Engineer: The target is an acyl carrier protein from Burkholderiales: MTSTFIRQLIVHTICNVTGEEPKTIVALDEVELNTRDWEQVFSRLEATLDIHTGMLSSTSRSISIDALADSLDTKLVGDIIL

The starting antibody Fv is: VH: QVQLVQSGAEVKKPGSSVKVSCKASGGTLYDHFVSWVRQAPGQGLEWMGWIFQKFDSTNYAQKFQGRVIITADESSNTAYMELNSLKSEDTAVYYCAKMNGNLEAILLSLKDLALDIWGQGTMVTVSS VL: DIVLTQTPLSLPVSLGDQASISCRSSQSLRGRRRRIVIHWYLQKPGQSPKLLIYKNSERASGVPDRFSGSGSGTDFTLKISRVEAEDLGVYFCSQIYGIYQITFGAGTKLELK

Structure prediction before any mutation:
């Protein structure tokens, strides 16, 4: 329930950066982007969600949207509590 | 010129439910947040929740979680708010309001969104 | 949870007066990307609220330039340079916090002395 909005936000952010269609991205278990594109996606998500610059990062270029959504949920809960 | 027209006033008994409709004209609700906000007599504004149809997503204020259901129908361009297990303290005017900005604006910053178009309000009276 | 504290709760004025309404957010300012954004609504007697100022200082369409919004950090102000009869009503500040929640201040009633 709570991840539905964040999941879709991630999908559309990826589409804005890459030019892909939402249905293409939603069909993937993991999304592979080059490092520059992931940096753009993370930066936009941080701005959209009003969280600290640099809080999103990854050592992998292939990332599960579900895992990223869970990570964002955790960071947003932590931000509110702190 | 978007306009929001809500269903008429309702008188309800405690323990019952109410469903208020909010029909838009002059623009679509599909890719905009629609919020429900209530105002008890002589009191301030209280946010209840929002729906964003394009993402099939809802979010509710904690106070109303479990009692409120917000839905929408794209084909009729109408949003709905259902409040269950009504109590006398639920007596209020219920407003629907459209937040400005479509998905493009949302992706820039959520906190910049504001409730730019409001319905006329629906009085719901809960009395024995 | 975030609380918006408006002061004063009641503001008696004469027409032509300058009026000033304060809104303070309880949100903690940790890190620079946590800029607080306040929106202002006016509810005239018997009417729905209407958007007046958004994003701290931007006037909504049709709002006269005698209305101005300002502020930074946790403290925000709505000013009316010359109050007119049509300006009377209740002013609410509002904030979205996190991505989930909307909160309103308790309101400031602008009324004639």
């Amino acid at each position: 329930m709570t991840s539905t909005f964040i999941r879709q936000l991630i999908v559309h952010t990826i589409c804005n950066v890459t030019g892909e269609e939402p249905k293409t991205i939603v069909a993937l278990d993991e999304v592979e982007l080059n490092t520059r594109d992931w940096e753009q996606v993370f930066s936009r998500l941080e701005a959209t969600l009003d969280i600290h610059t640099g809080m999103l990062s990854s050592t992998s270029r292939s990332i599960s949207i579900d895992a990223l959504a869970d990570s964002l949920d955790t960071k947003l809960v932590g931000d509110i509590i702190l | 010129q978007v306009q929001l027209v809500q269903s008429g006033a309702e008188v309800k008994k405690p323990g019952s439910s109410v469903k208020v409709s909010c029909k838009a004209s002059g623009g679509t609700l599909y890719d905009h947040f629609v919020s429900w906000v209530r105002q008890a007599p002589g009191q301030g504004l209280e946010w209840m929740g929002w729906i964003f149809q394009k993402f099939d997503s809802t979010n509710y204020a904690q106070k109303f979680q479990g009692r409120v259901i917000i839905t929408a129908d794209e084909s009729s361009n109408t949003a709905y708010m259902e409040l269950n297990s009504l109590k006398s303290e639920d007596t209020a005017v219920y407003y629907c309001a459209k937040m400005n900005g479509n998905l493009e604006a949302i992706l820039l910053s959520l906190k910049d969104l504001a409730l730019d178009i409001w319905g006329q309000g629906t009085m719901v009276t809960v009395s024995s | 949870d975030i609380v918006l504290t408006q002061t004063p709760l009641s503001l008696p004025v004469s027409l032509g007066d300058q009026a000033s309404i304060s809104c303070r957010s309880s949100q903690s300012l940790r890190g620079r990307r946590r800029r607080i954004v306040i929106h202002w609504y006016l509810q005239k007697p018997g009417q729905s609220p209407k958007l007046l100022i958004y994003k701290n200082s931007e006037r909504a369409s049709g709002v006269p330039d005698r209305f101005s919004g300002s502020g930074s950090g946790t403290d925000f102000t709505l000013k009316i340079s010359r109050v007119e009869a049509e300006d009377l009503g209740v002013y609410f500040c509002s904030q979205i916090y996190g991505i989930y929640q909307i909160t309103f201040g308790a309101g400031t009633k602008l009324e004639l002395k």

Where do they meet?

Analyst: On a mostly helical surface. Numbering is sequential along each chain; H: marks the heavy chain, L: the light, and target residues have no prefix. H:Phe33, H:Trp50, H:Phe52, H:Phe55 and H:Ser57 surround Phe5, with H:Phe55 also reaching Gln8, Leu9 and His12. CDR-H3 extends to Thr48 and Asp50, CDR-L1 meets His52, and L:Ile99 lies against Ile6, Leu49 and Leu76.

All structures and binding effects here come from computation, not measurement. Each trial modifies the best design so far, called the reference, and is compared with it.

Engineer: Are H:F33W, H:L107K, H:L108Q and L:I99F together expected to increase affinity?

Analyst: No, little change is expected, so the start remains the reference. H:Trp33 keeps the Phe5 contact, H:Lys107 gives up Leu9 and Thr48, and H:Gln108 stays marginal. In CDR-L3, L:Phe99 keeps Leu76 but trades Ile6 and Leu49 for Val77. The binder shifts, and new contacts elsewhere may offset the losses.

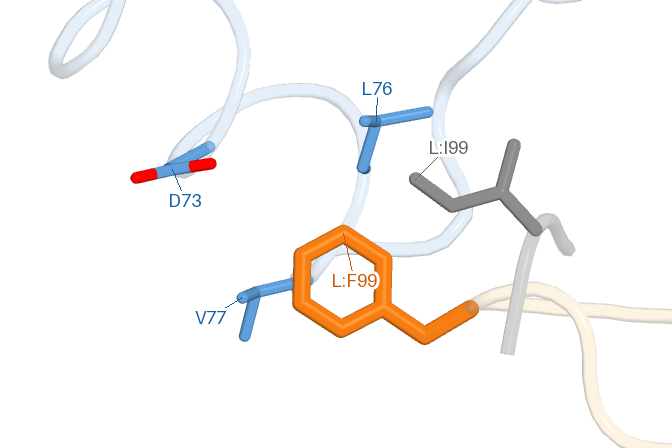
L:I99F with Asp73, Leu76 and Val77, showing the old side chain in gray, the new in orange and target residues in blue. Here and below, any dashes link polar atoms that lie close in one sampled model; a bond that most other predictions lack is treated as absent in the text.

Engineer: Do H:L110Y and H:K111A reduce affinity?

Analyst: No, they are predicted to raise it, and this becomes the reference. In CDR-H3, H:Leu110 touched Phe5 and bonded to the Thr48 backbone, while H:Lys111 formed a salt bridge with Asp50. Neither successor makes a firm contact here, and H:Leu107 moves to His12 and Thr13. The contacts don't explain the gain.

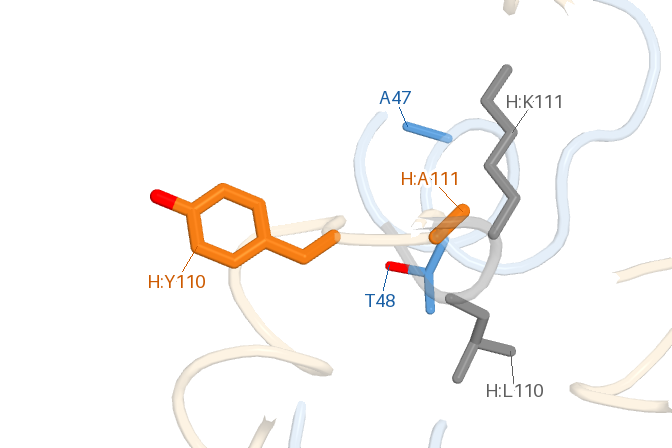
H:L110Y and H:K111A with Ala47 and Thr48.

Engineer: What's the verdict on H:S57N with L:G98R?

Analyst: Unfavourable, with much weaker predicted binding. In CDR-H2, H:Asn57 keeps serine's Phe5 contact and hydrogen bond to the Met1 backbone. L:Arg98 bonds to the Leu76 backbone, where glycine only grazed Ile80, but L:Arg32 loses its bond to the Asp50 backbone. Either replacement could be responsible.

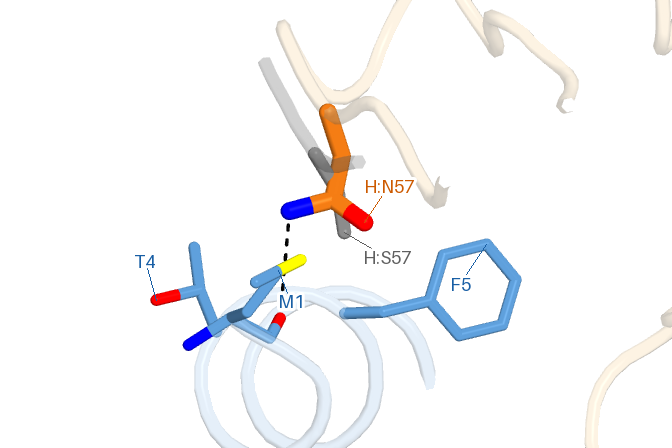
H:S57N with Met1, Thr4 and Phe5.

Engineer: Gain, loss or no change from H:F33R?

Analyst: A large predicted loss. This CDR-H1 phenylalanine rested against Phe5, and the variant cannot be placed reliably on the target. A charged side chain probably suits that aromatic cluster poorly.

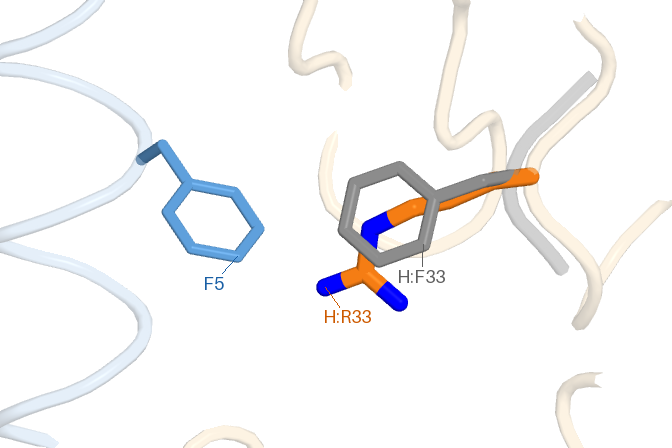
H:F33R overlaid on the reference pose, with Phe5.

Engineer: Compared with the reference, does H:S57A improve binding?

Analyst: Yes, predicted binding improves, and the replacement is carried forward. Alanine gives up the hydrogen bond to Met1, keeps Phe5 and adds Thr4, while H:Asn59 picks up Thr2. A small nonpolar group seems to fit the start of this helix better than a hydroxyl, which is costly to bury.

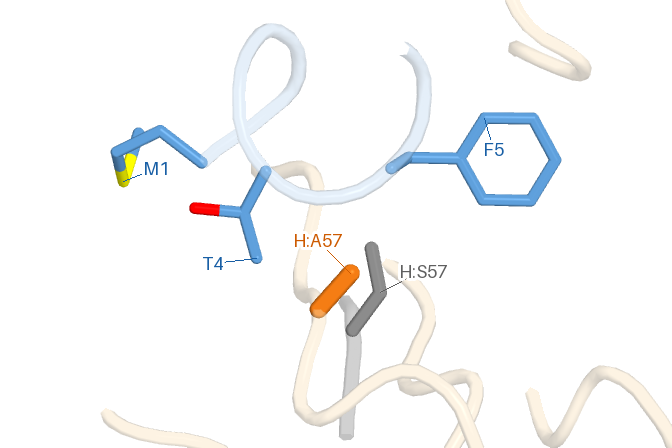
H:S57A with Met1, Thr4 and Phe5.

Engineer: Would H:N59T, H:L107Y, L:G98A and L:Y100R help or hurt?

Analyst: Hurt, by prediction. H:Thr59 loses Thr2 and H:Tyr107 loses His12. L:Ala98 gains Leu76, and L:Arg100 exchanges Phe5 for a salt bridge with Asp73. As the binder moves, H:Trp50 also leaves Phe5. Disturbed aromatic packing may outweigh the new charge pair, though no replacement is isolated.

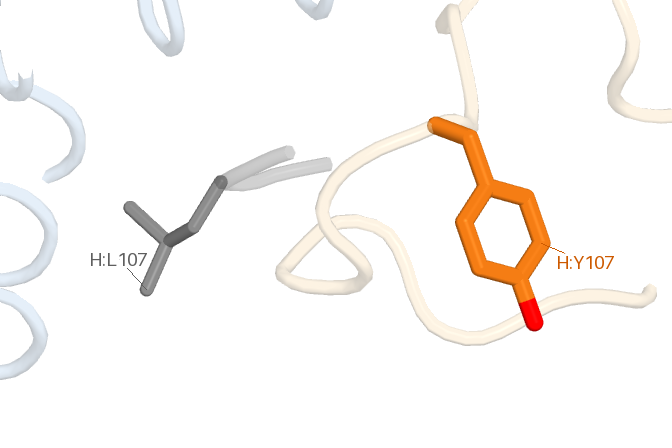
H:L107Y, with no target residue near enough to draw.

Engineer: Are H:I106Q and L:Y100L expected to increase affinity?

Analyst: No, a decrease is expected. Both original residues touched Phe5. L:Leu100 still does, but H:Gln106 in CDR-H3 meets Arg44 instead, and the shifted binder sheds contacts with Thr2 and His12. Thinner nonpolar cover around Phe5 is a plausible cause.

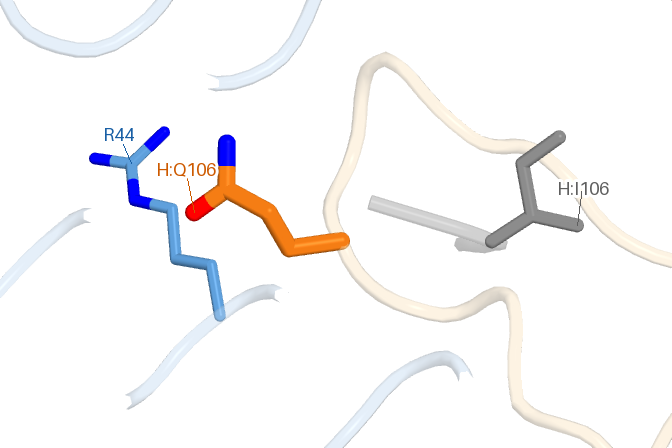
H:I106Q with Arg44.

Engineer: Does H:T58F reduce affinity?

Analyst: Yes, predicted affinity drops sharply. This CDR-H2 threonine only brushed Met1 and Thr2, whereas phenylalanine lies against Met1 and forms a backbone hydrogen bond with it. Those added contacts leave the loss unexplained.

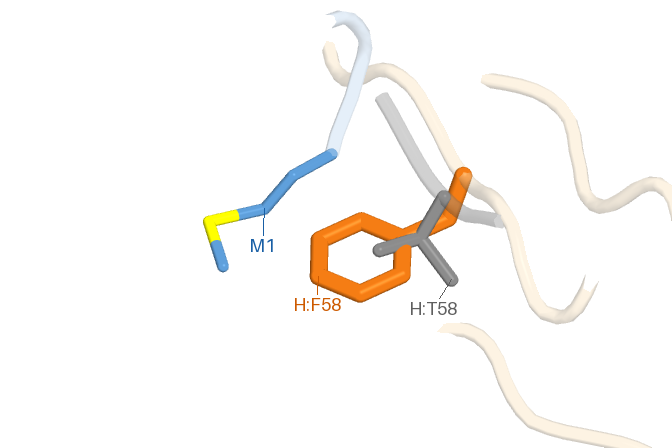
H:T58F with Met1.

Engineer: What's the verdict on H:F55P, H:A57P, H:N59D and H:Y110F?

Analyst: Unfavourable, with far weaker computed binding and no dependable structure. In the reference, the three CDR-H2 residues touch the stretch from Thr2 to His12, and H:Tyr110 meets Ala47, Thr48 and Asp50. The prolines remove an aromatic ring and may distort CDR-H2, but the blame can't be apportioned.

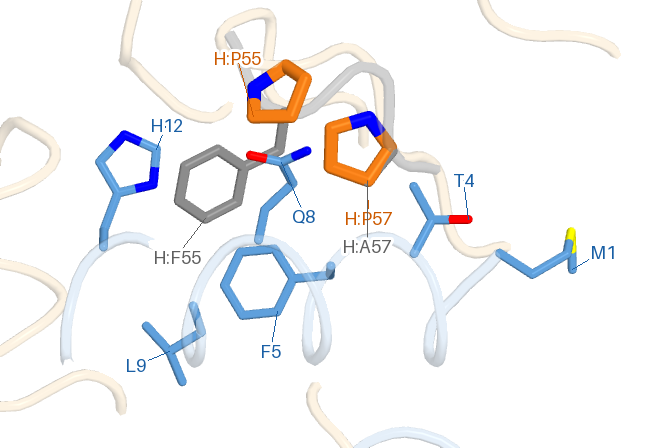
H:F55P and H:A57P overlaid on the reference pose, with Met1, Thr4, Phe5, Gln8, Leu9 and His12.

Engineer: Gain, loss or no change from H:L108I?

Analyst: A large modelled loss. Leucine scarcely reached Thr48, and isoleucine has no lasting contact. Yet the binder shifts, losing contacts with Thr2 and His12. Branching nearer the backbone may alter the shape of CDR-H3.

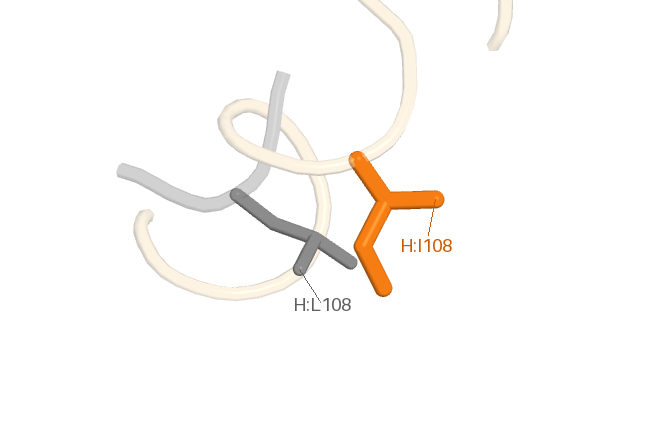
H:L108I, with no target residue within drawing range.

Engineer: Does H:A57F improve binding over the reference?

Analyst: No, predicted binding declines steeply. Alanine sat against Thr4 and Phe5, while the phenylalanine variant has no trustworthy placement. Given alanine's advantage over serine, the likely reading is that there is room for a methyl group but not a ring.

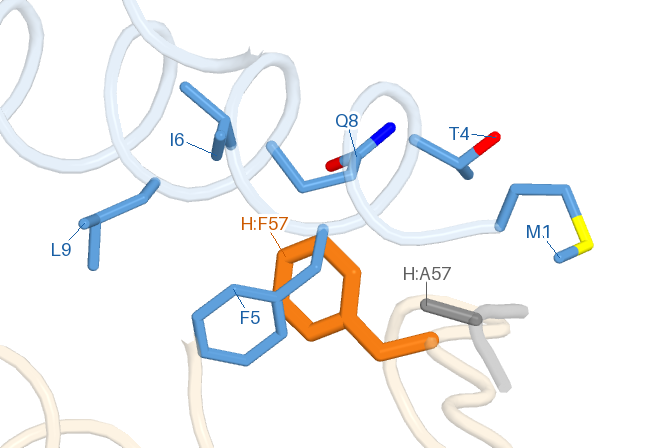
H:A57F overlaid on the reference pose, with Met1, Thr4, Phe5, Ile6, Gln8 and Leu9.

Engineer: Would H:F33Y, H:F55N, H:Y110T and L:R34P help or hurt?

Analyst: They are predicted to hurt badly. Both phenylalanines touched Phe5, while H:Tyr110 and L:Arg34 touched Asp50. The new arrangement is too uncertain to read, but added polarity around Phe5 and a proline in CDR-L1 could disturb both patches.

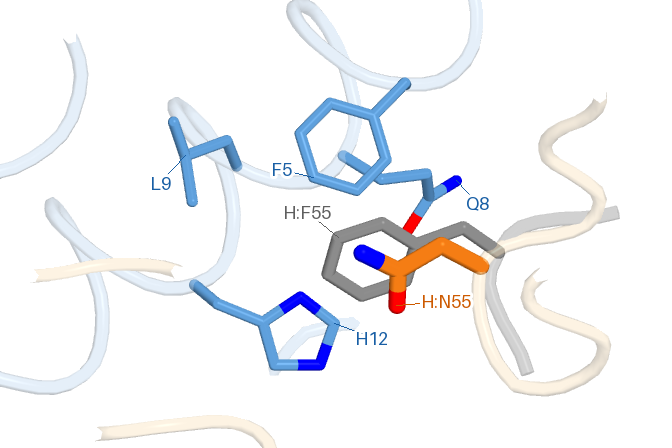
H:F55N overlaid on the reference pose, with Phe5, Gln8, Leu9 and His12.

Engineer: Are H:F33V and H:N59F expected to increase affinity?

Analyst: No, a large decrease is expected, and no clear binding position emerges. Valine removes a ring from beside Phe5, and phenylalanine adds bulk where asparagine met Thr2. Either might spoil the fit.

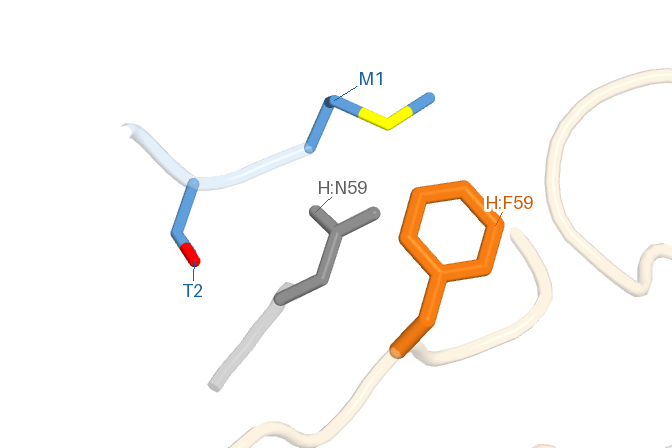
H:N59F with Met1 and Thr2.

Engineer: Do H:Y110F and L:R34W reduce affinity?

Analyst: Yes, greatly, in the prediction. H:Phe110 loses tyrosine's packing against Thr48 and Asp50, and its backbone bond moves from Ala47 to Thr48. L:Trp34 keeps arginine's Asp50 contact and adds a backbone bond there, plus Ile51 and His52. But the binder shifts and L:Tyr100 leaves Phe5, so local gains may come at the wider interface's expense.

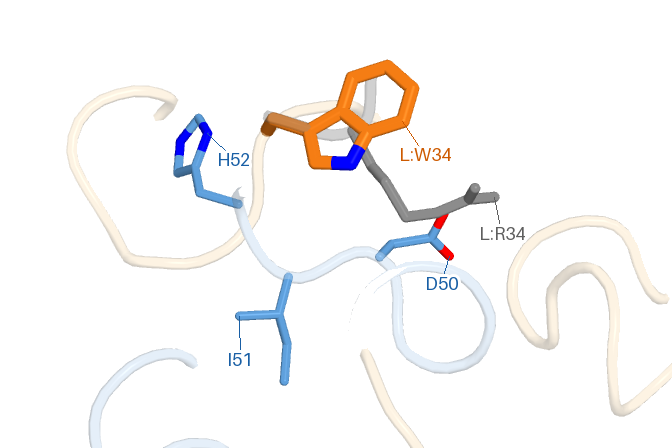
L:R34W with Asp50, Ile51 and His52.

Engineer: What's the verdict on H:F55T?

Analyst: Unfavourable, with much weaker binding expected. Phenylalanine spanned Phe5, Gln8, Leu9 and His12, while threonine reaches only Thr4 and Gln8. H:Ala57 also loses Thr4. This lone replacement suggests that the helix face needs a broad hydrophobic side chain.

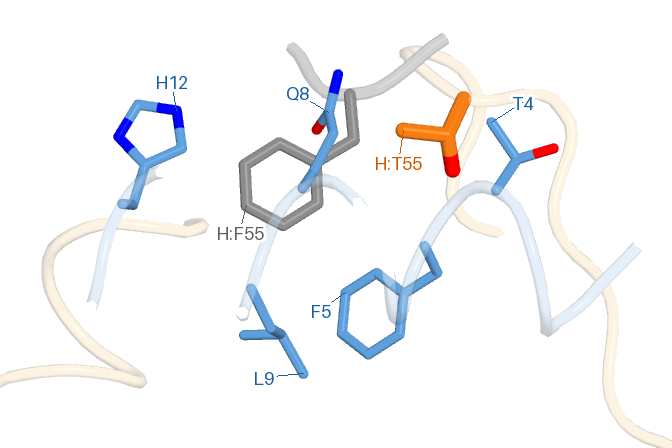
H:F55T with Thr4, Phe5, Gln8, Leu9 and His12.

Engineer: Gain, loss or no change from H:L103N, H:L107N, L:R32T and L:Y97F?

Analyst: A predicted gain, making this the reference. H:Leu107 touched His12 and H:Leu103 grazed it; neither asparagine holds a contact. L:Arg32 had a salt bridge with Asp50, whereas L:Thr32 nestles against Ile51, Met55 and Lys75, hydrogen bonding to Asp79 and the His52 and Lys75 backbones. L:Phe97 settles on Ile80, which tyrosine hardly reached, and the shifted pose brings H:Leu108 onto Phe5. Compact threonine, offering both a methyl and a hydroxyl, may let CDR-L1 sit closer, but the credit belongs to the set.

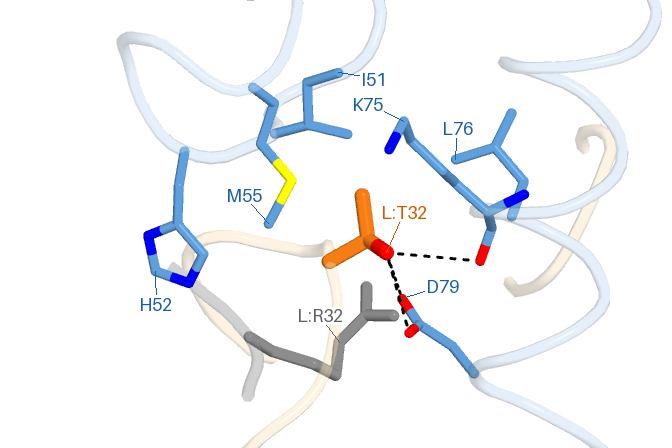
L:R32T with Ile51, His52, Met55, Lys75, Leu76 and Asp79.

Engineer: Against that reference, do H:F55L and H:Y110S improve binding?

Analyst: No, computed binding falls a long way. H:Leu55 reaches the same residues as phenylalanine and adds a hydrogen bond to Gln8. H:Ser110 keeps the backbone bond to Thr48 and bonds there through its side chain too, but loses tyrosine's packing against Leu49 and Asp50. Extra hydrogen bonds apparently don't compensate for removing the rings.

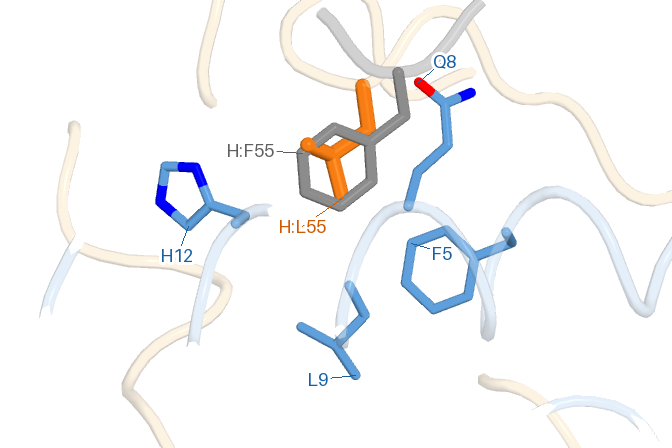
H:F55L with Phe5, Gln8, Leu9 and His12.

Engineer: Which design is best overall?

Analyst: The one carrying H:S57A, H:L103N, H:L107N, H:L110Y, H:K111A, L:R32T and L:Y97F. It is predicted to bind far better than the start, with a confidently modelled interface: VH: QVQLVQSGAEVKKPGSSVKVSCKASGGTLYDHFVSWVRQAPGQGLEWMGWIFQKFDATNYAQKFQGRVIITADESSNTAYMELNSLKSEDTAVYYCAKMNGNNEAINLSYADLALDIWGQGTMVTVSS VL: DIVLTQTPLSLPVSLGDQASISCRSSQSLRGTRRRIVIHWYLQKPGQSPKLLIYKNSERASGVPDRFSGSGSGTDFTLKISRVEAEDLGVYFCSQIFGIYQITFGAGTKLELK

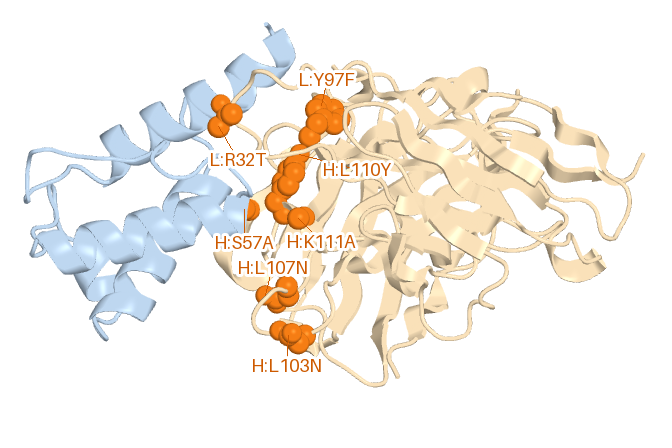
The final complex, with the target pale blue, the binder pale orange and side chains that differ from the start as orange spheres.

Engineer: What does this target want from a binder?

Analyst: The predictions favour a largely aromatic enclosure for Phe5, built from H:Phe33, H:Trp50, H:Phe52, H:Phe55, H:Leu108 and L:Tyr100. The clearest preferences are a ring at H:33, phenylalanine along the helix at H:55, and small, nonpolar alanine at H:57.

They also favour a grip on the stretch from Thr48 to His52. H:Tyr110 supplies packing and a backbone bond, CDR-L1 bonds to the target's backbone, and L:Arg34 and L:Arg35 pair with Asp50. Small, polar L:Thr32 bridges to the last helix, where hydrophobic L:Phe97 and L:Ile99 cover Ile80 and Leu76. These preferences are less certain, resting on modelled contacts and grouped replacements.

The predictions disfavour arginine at H:33, a small polar residue at H:55, bulky rings at H:57 or H:58, and even isoleucine for leucine at H:108. Added contacts alone are a poor guide to better predicted binding.